# Tuning a minibinder against a SnoaL-like polyketide cyclase

The starting design is a 68-residue minibinder whose three helices lie against a SnoaL-like polyketide cyclase from Bacteroidales.

Target sequence: MNTNRQLIEQFLQFINTGDAAIGKPIISDDVIFYAPTSPEPMKGFEGYMGVLAMMRGAMPDIQWKIEETISEGDKILVRYTMTGTQTQPLMGMPATGKKICVTAMNIYEFKDGKIIREHGLPDMFSLLMQLGVIPAPGQ

Starting binder sequence: MRYREFRAAVKDPKGASRFERYFIMAVMVVLAAYEGVEPDLDFVTDDPELQRKARELAEFILRQARRR

In silico complex, binder last:
């Protein structure tokens, strides 16, 4: 049985490649992902795959890097840096060609060697500002 | 982008996914707030609950911006 830290490393490989074969074994059938960027919680592996595919389609070079983790019991907080270049439309926003480098903080919960829950908090302002969609402070 | 530029760049908003419409509206609210205009969210959806959620996301983004 993999440790929760090993599950996070495999999850990182999954999101950095979009390879369903890497993610499916470590994600519970009953998984729920929460983030303010979704109007409803994303349920199941297929729900998450849809969002990940959209992000990777708009930013084919998108990569997440783990900057730090904090573990307590069956939960791990991960602070990521997310980088990418928007070369295709994203969520109705036209392609900008701009590069992004933003922080996200996600809490993962584990049960029976699988991820059962994620609560995400991305830096939405920085993302939209770096994409040139909204103005920088003071402009 | 300015509000009018963003709105003009959105193609077939009512044909977009629920996820995309939610995000499009949140950006419209943010840009409209910066310019002191009223966003036309009916351009994107007739669903009042999705409009409300999009305004909540926009407020979250605006609070982050005001801290800077």
């Amino acid at each position: 049985m993999n440790t929760n830290r090993q599950l996070i490393e495999q999850f990182l490989q999954f999101i950095n490649t979009g390879d369903a074969a890497i993610g499916k074994p470590i994600i519970s059938d009953d998984v729920i992902f929460y983030a303010p960027t979704s109007p409803e919680p994303m349920k199941g592996f297929e729900g998450y795959m849809g969002v990940l595919a959209m992000m990777r389609g708009a930013m084919p070079d998108i990569q997440w890097k783990i900057e730090e983790t904090i573990s307590e019991g069956d939960k791990i907080l991960v602070r990521y840096t997310m980088t990418g270049t928007q070369t295709q439309p994203l969520m109705g926003m036209p392609a900008t060609g701009k590069k992004i480098c933003v922080t996200a903080m996600n809490i993962y919960e584990f049960k029976d060697g699988k991820i059962i829950r994620e609560h995400g908090l991305p830096d939405m302002f920085s993302l939209l500002m770096q994409l040139g969609v909204i103005p920088a402070p003071g402009q | 982008m300015r509000y009018r530029e963003f709105r003009a760049a959105v193609k077939d908003p009512k044909g977009a996914s629920r996820f995309e419409r939610y995000f499009i509206m949140a950006v419209m609210v943010v840009l409209a707030a910066y310019e002191g205009v009223e966003p036309d969210l009916d351009f994107v959806t007739d669903d009042p609950e999705l409009q409300r959620k999009a305004r909540e996301l926009a407020e979250f983004i605006l609070r982050q911006a005001r801290r800077r």

All structures and binding outcomes here are computed rather than measured.

The binder's second helix runs along a largely hydrophobic surface, with F19, F23 and V27 covering target residues that include M54, M91, M124 and L128. Its third helix stretches from the target's P36–E40 loop to the region around L121–F125. The first helix rests against the target's M93, P94 and V133.

Each variant makes one change to the working design, meaning the best design so far, and is compared with it.

## R18D

Q: What does R18D do to binding?

A: Nothing notable; predicted binding holds steady. On the binder's second helix, R18 forms a salt bridge with the target's E40. The shorter, negatively charged aspartate gives this up and only grazes target P39. Either the bridge is worth little, or new contacts from binder F60 and Q64 offset its loss. R18 stays.

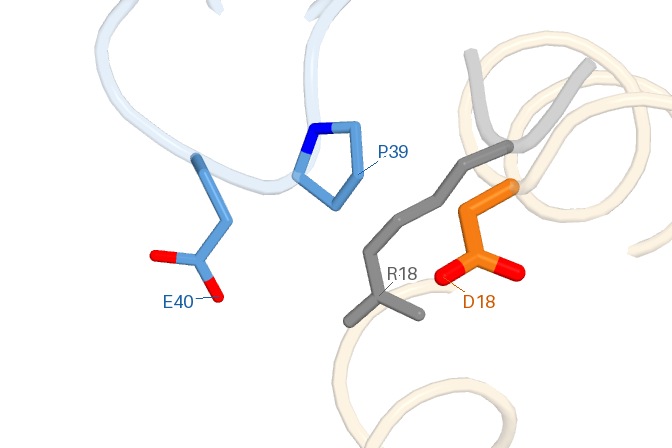
R18D near target P39 and E40, with the old side chain in gray, the new one in orange and the target's residues in blue. These views use one predicted model apiece and draw its polar contacts as dashes; the text follows the consensus of the predictions, so the two can differ.

## K53Q

Q: Imagine the working design with only K53Q changed. How would its affinity compare?

A: Predicted affinity is comparable. K53, on the third helix, also pairs with the target's E40. Glutamine loses that salt bridge but still lies against target P39 and hydrogen-bonds to its backbone, which suggests the charge is dispensable here. The change is not adopted.

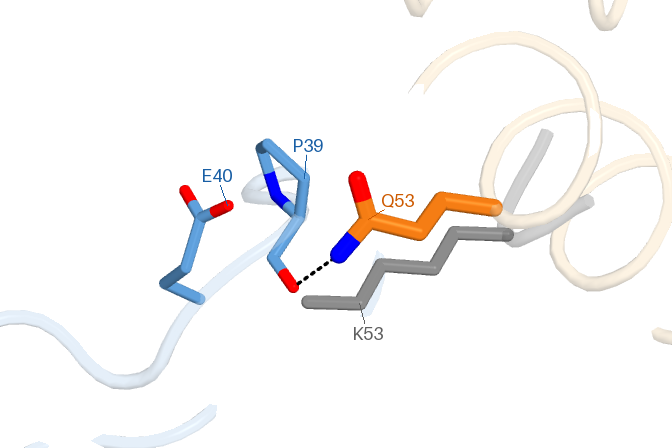
K53Q beside target P39 and E40.

## A65W

Q: Is the A65W variant affinity-enhancing, affinity-reducing or neutral?

A: Affinity-reducing, by prediction. A65 sits near the end of the third helix, against the target's F125. Tryptophan reaches target P137 as well, but binder R68 loses its salt bridge to target D123, and binder F19 loses touch with target V51. The bulky ring may disturb its surroundings more than the added contact repays. Alanine remains.

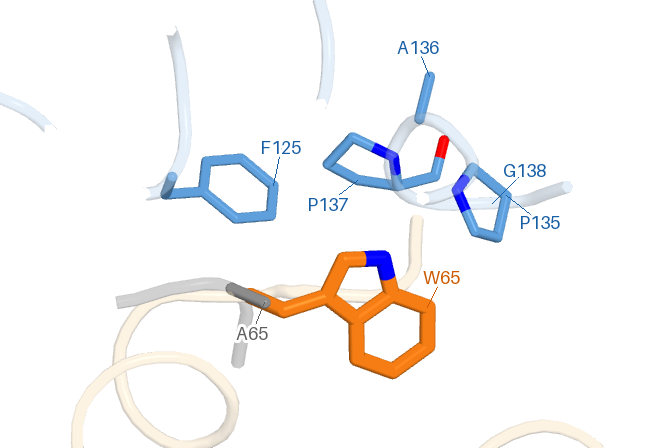
A65W with target F125 and the P135–G138 stretch.

## A9Y

Q: Is A9Y a gain, a loss or neutral for binding?

A: It is computed to be neutral. A9, on the first helix, touches the target's P94. Tyrosine offers the proline an aromatic face but finds no further partner, while binder F6 slips away from target M93. The working design keeps A9.

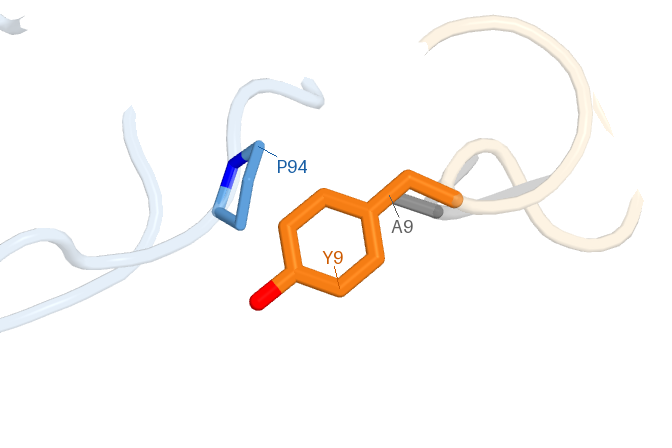
A9Y next to target P94.

## F19W

Q: What is the predicted effect of F19W on binding?

A: Neutral. From the second helix, F19 contacts the target's T37, S38, V51, M54 and M91. Tryptophan keeps most of these, giving up V51 and adding a hydrogen bond to the T37 backbone. The site seems to accept a larger ring without rewarding it, and F19 stays.

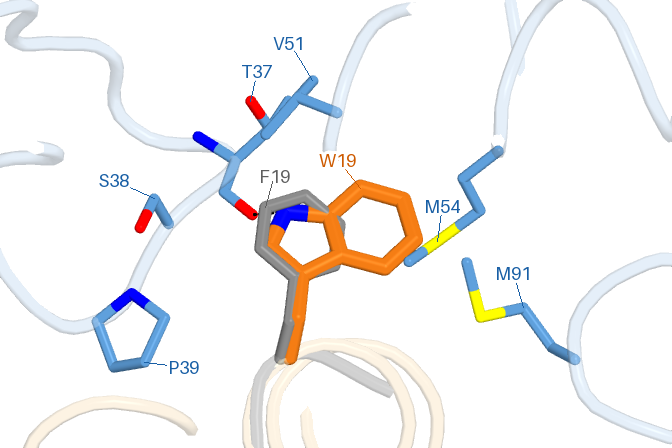
F19W among target T37, S38, P39, V51, M54 and M91.

## L57F

Q: What does L57F do to binding?

A: It greatly strengthens predicted binding. L57, on the third helix, touches only the target's P36. Phenylalanine extends to T37 and M124 too, spanning two separate stretches of the target chain. Farther along the helix, binder F60 gains contact with target M124, and binder Q64 meets target D123 and hydrogen-bonds to the P122 backbone, although binder A9 leaves target P94.

The likely explanation is that the flat, nonpolar ring fills space that leucine leaves open and seats the whole helix better. L57F joins the working design.

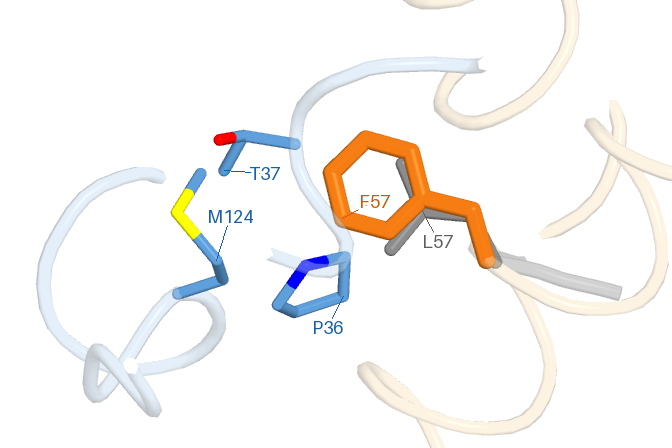
L57F with target P36, T37 and M124.

## R18K

Q: Suppose the new working design differs only by R18K. How would its affinity compare?

A: Predicted affinity is lower. Lysine keeps both the positive charge and the salt bridge to the target's E40, so the contacts do not explain the drop. Since aspartate was tolerated here before F57 arrived, a simple need for positive charge does not fit either. R18 is retained.

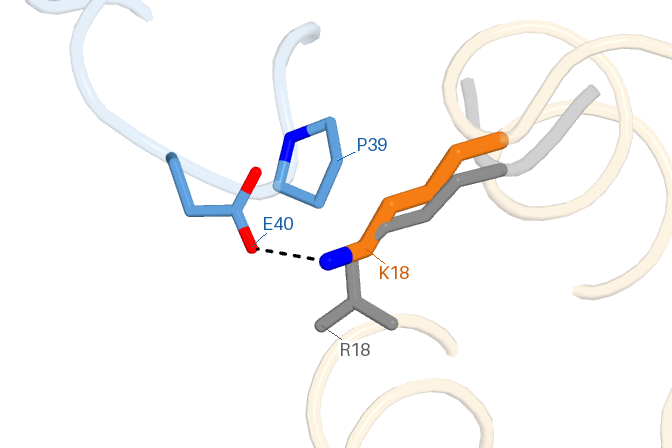
R18K near target P39 and E40.

## F57Y

Q: Would you class F57Y as affinity-enhancing, affinity-reducing or neutral?

A: Strongly affinity-reducing, in the prediction. Tyrosine still meets the target's P36 and T37 but loses M124, and binder F60 comes away from target P36, L121 and M124. A few contacts gained elsewhere do not compensate. The only chemical difference is a hydroxyl, which may be hard to fit or to satisfy with a hydrogen bond in this mostly nonpolar spot. F57 stays.

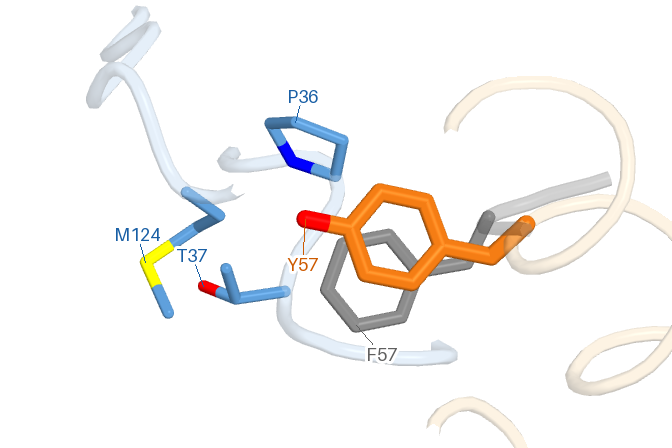
F57Y with target P36, T37 and M124.

## Q64K

Q: Gain, loss or neutral: which label fits Q64K?

A: A large predicted loss. In the working design, Q64 on the third helix hydrogen-bonds to the backbone of the target's P122, M124 and F125. Lysine trades these bonds for a salt bridge with target D123 and a contact with F125, while binder F60 and I61 lose hydrophobic contacts. Glutamine's amide can both donate and accept hydrogen bonds, and a charge pair appears to be a poor substitute. The change is dropped.

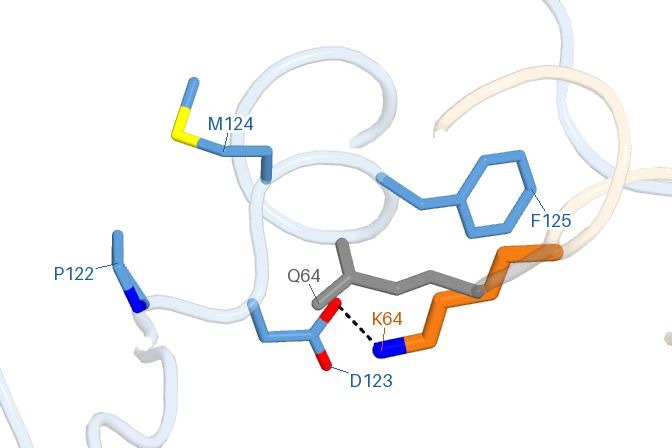
Q64K beside target P122, D123, M124 and F125.

## Q64E

Q: Briefly, what effect is Q64E expected to have on binding?

A: Strongly negative. Glutamate has nearly the shape of glutamine, yet it loses the backbone hydrogen bonds and only brushes the target's F125. Binder F60 and V30 also lose contacts. Glutamate cannot donate a hydrogen bond, and target D123 may repel it. With both charges faring badly, the neutral amide seems to be what matters, and Q64 is kept.

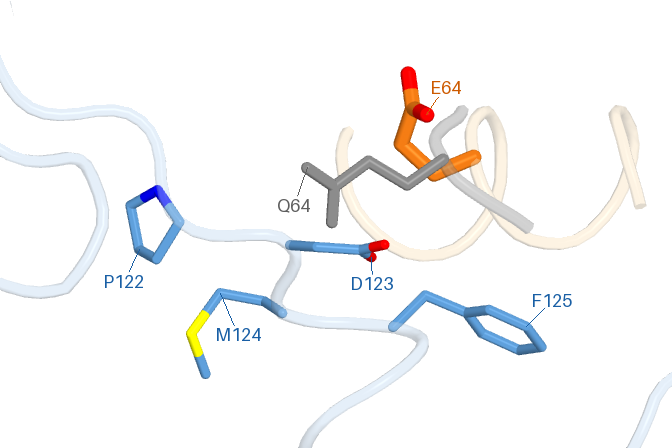
Q64E beside target P122, D123, M124 and F125.

## Y22H

Q: What does Y22H do to binding?

A: It strengthens binding, as modelled. Y22, on the second helix, lies along the target's T37, S38 and P39 and hydrogen-bonds to the P36 backbone. Histidine covers the same residues but bonds to the T37 backbone instead. The smaller ring may place its polar group more comfortably against this loop. Y22H is carried forward alongside L57F.

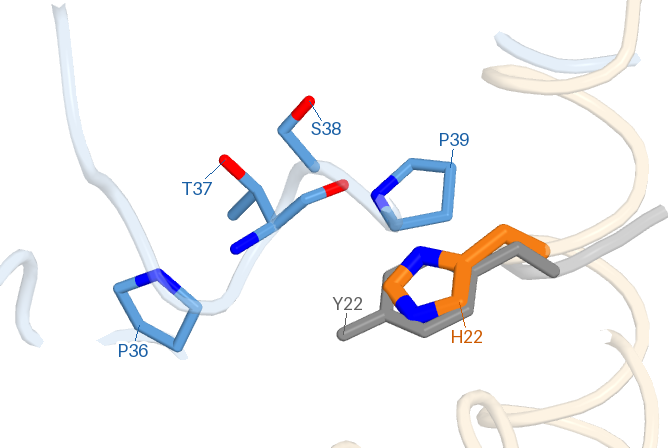
Y22H along target P36, T37, S38 and P39.

## A9Q

Q: Picture this working design with A9Q as its only difference. How would affinity compare?

A: It is predicted to be roughly unchanged. Glutamine touches the target's P94, just as alanine does, and its amide finds no hydrogen-bond partner on the target. Together with A9Y, this suggests a peripheral position with little preference. A9 remains.

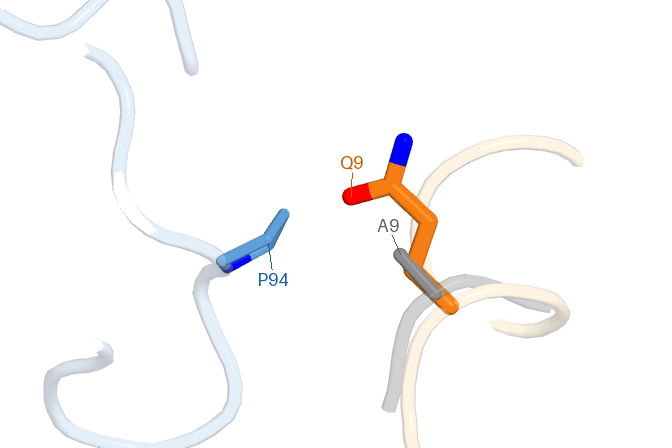
A9Q next to target P94.

## Y34H

Q: Does the Y34H variant count as affinity-enhancing, affinity-reducing or neutral?

A: Neutral, according to the prediction. Y34, at the far end of the second helix, rests on the target's P135. Histidine preserves that contact and adds a hydrogen bond to the backbone of target Q139. That is the last residue of the chain and may be too mobile to offer much grip. Y34 stays.

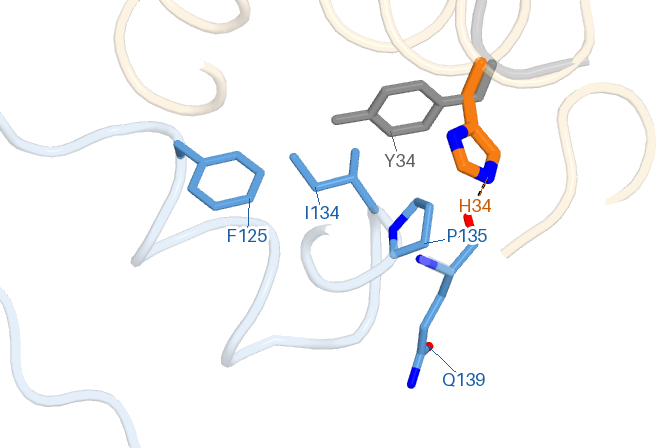
Y34H near target F125, I134, P135 and Q139.

## F6R

Q: Should F6R be labelled a gain, a loss or neutral?

A: A loss, and predicted to be a large one. F6, on the first helix, nestles against the target's M93 and V133. Arginine abandons both for a hydrogen bond to the target's G92 backbone. Binder M1 also loses its backbone bond to target V133, and binder R68 leaves target P137. A charged side chain is probably a poor cover for this greasy patch, so F6 is kept.

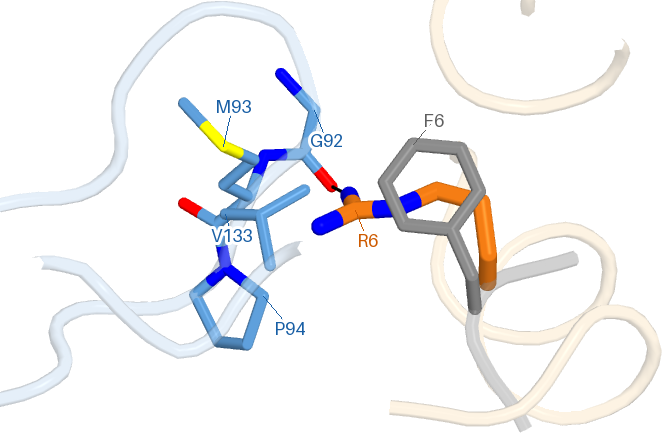
F6R with target G92, M93, P94 and V133.

## I61L

Q: How is I61L predicted to affect binding?

A: Negatively. I61, on the third helix, contacts the target's F125 and L128. Leucine keeps F125 but swaps L128 for M124. Binder F60 then loses target P36 and M124, and binder Q64 loses its bond to the target's P122 backbone. The two side chains are equal in size, so the position of the branch seems to matter for how the neighbours sit. Isoleucine stays.

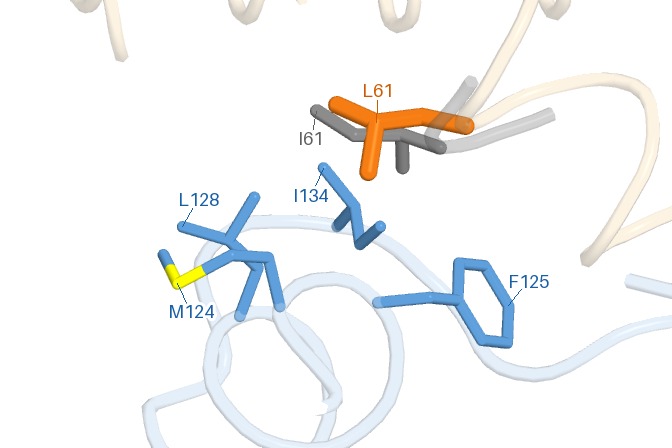
I61L among target M124, F125, L128 and I134.

## F57Y with H22 in place

Q: What does F57Y do to binding now that the binder carries H22?

A: It sharply weakens predicted binding again. This time tyrosine keeps the contacts that phenylalanine makes with target P36, T37 and M124, so losing M124 cannot be the whole explanation. Elsewhere, binder F6, H22 and V30 lose contacts while F19, L31 and Y34 gain some. The common factor is the hydroxyl, which supports the inference that this site prefers a purely nonpolar ring. F57 is retained.

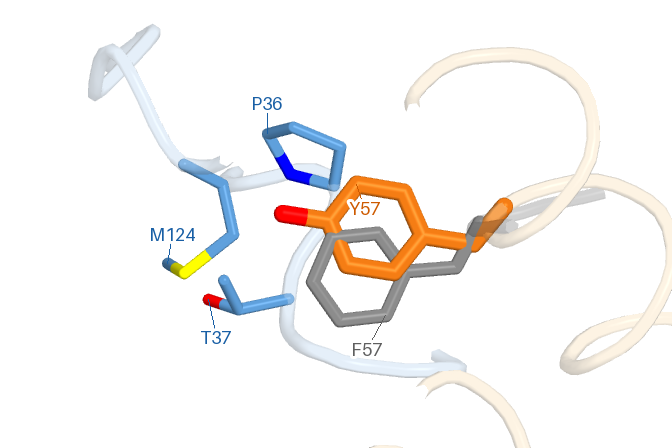
F57Y in the H22 design, with target P36, T37 and M124.

## F23W

Q: Imagine changing only F23W in the working design. How would affinity compare?

A: The computed affinity is about the same. F23, in the middle of the second helix, sits among the target's M91, M93, M124 and L128. Tryptophan exchanges M93 and L128 for target T37, M55 and L127, and hydrogen-bonds to the T37 backbone. Binder M1 and A9 pick up target M93. It looks like an even trade, and F23 stays.

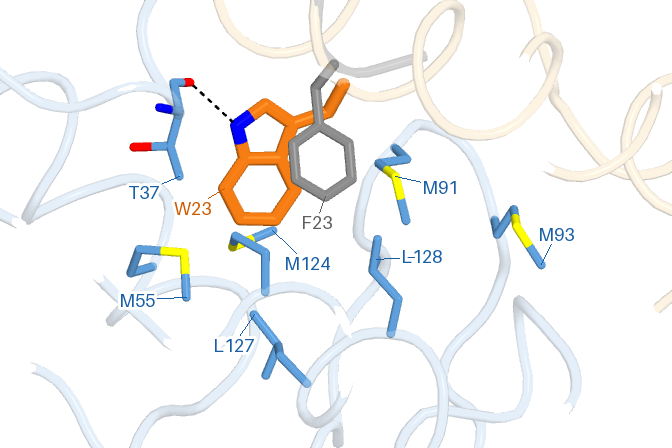
F23W among target T37, M55, M91, M93, M124, L127 and L128.

## F19M

Q: Is F19M affinity-enhancing, affinity-reducing or neutral?

A: It is predicted to be neutral. Methionine keeps the target's V51 and M91, lets go of T37, S38 and M54, and reaches M42. With tryptophan also tolerated, this position appears to accept sizeable hydrophobic side chains, aromatic or not. F19 is kept.

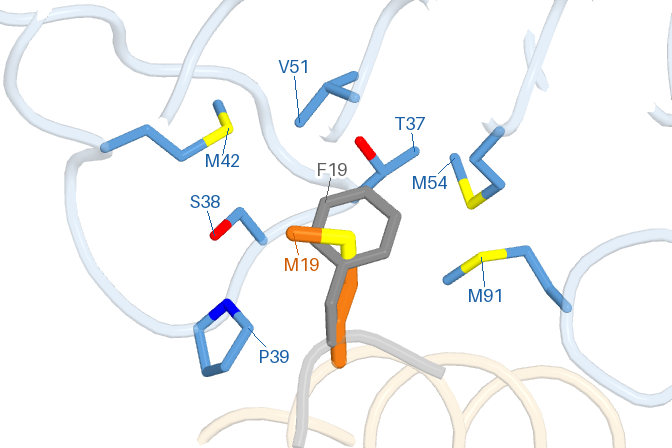
F19M with target T37, S38, P39, M42, V51, M54 and M91.

## The final design

The best design overall carries Y22H/L57F. Its predicted binding is far better than that of the starting design, and its interface is modelled with confidence.

Final binder sequence: MRYREFRAAVKDPKGASRFERHFIMAVMVVLAAYEGVEPDLDFVTDDPELQRKAREFAEFILRQARRR

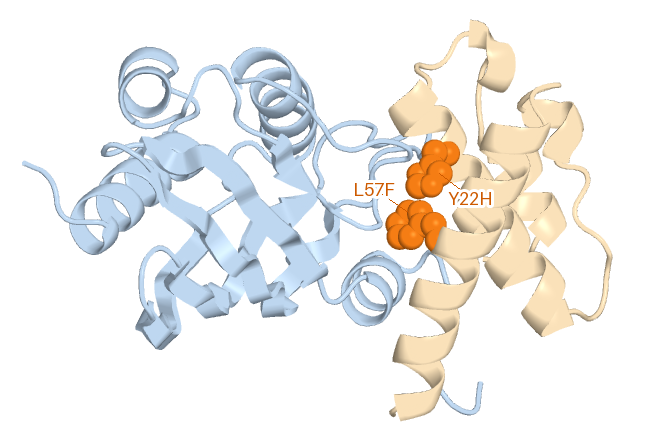
The final complex, with the target in pale blue, the binder in pale orange and the changed side chains H22 and F57 as orange spheres.

## What this target wants from a binder

The predictions favor a closely fitted third helix. Binder position 57 does best with phenylalanine, spanning target P36, T37 and M124. Position 61 prefers isoleucine to leucine against target F125 and L128, and position 64 suits glutamine, whose amide bonds to the target backbone at P122, M124 and F125. Elsewhere they favor histidine at binder position 22, along the target's T37–P39 loop, and phenylalanine at position 6, over target M93 and V133.

Binder positions 19 and 23 make broad hydrophobic contact but tolerate the other large nonpolar side chains tried. Positions 9 and 34 also have some latitude, and neither salt bridge to target E40 looks essential when removed alone.

The changes predicted to hurt most are tyrosine at binder position 57, either charge at 64 and arginine at 6. Tryptophan at 65 and, for unclear reasons, lysine at 18 are also disfavored. Across these predictions, an extra hydrogen bond or salt bridge does not reliably help, and it is a poor trade when it costs hydrophobic fit or the backbone bonds of Q64.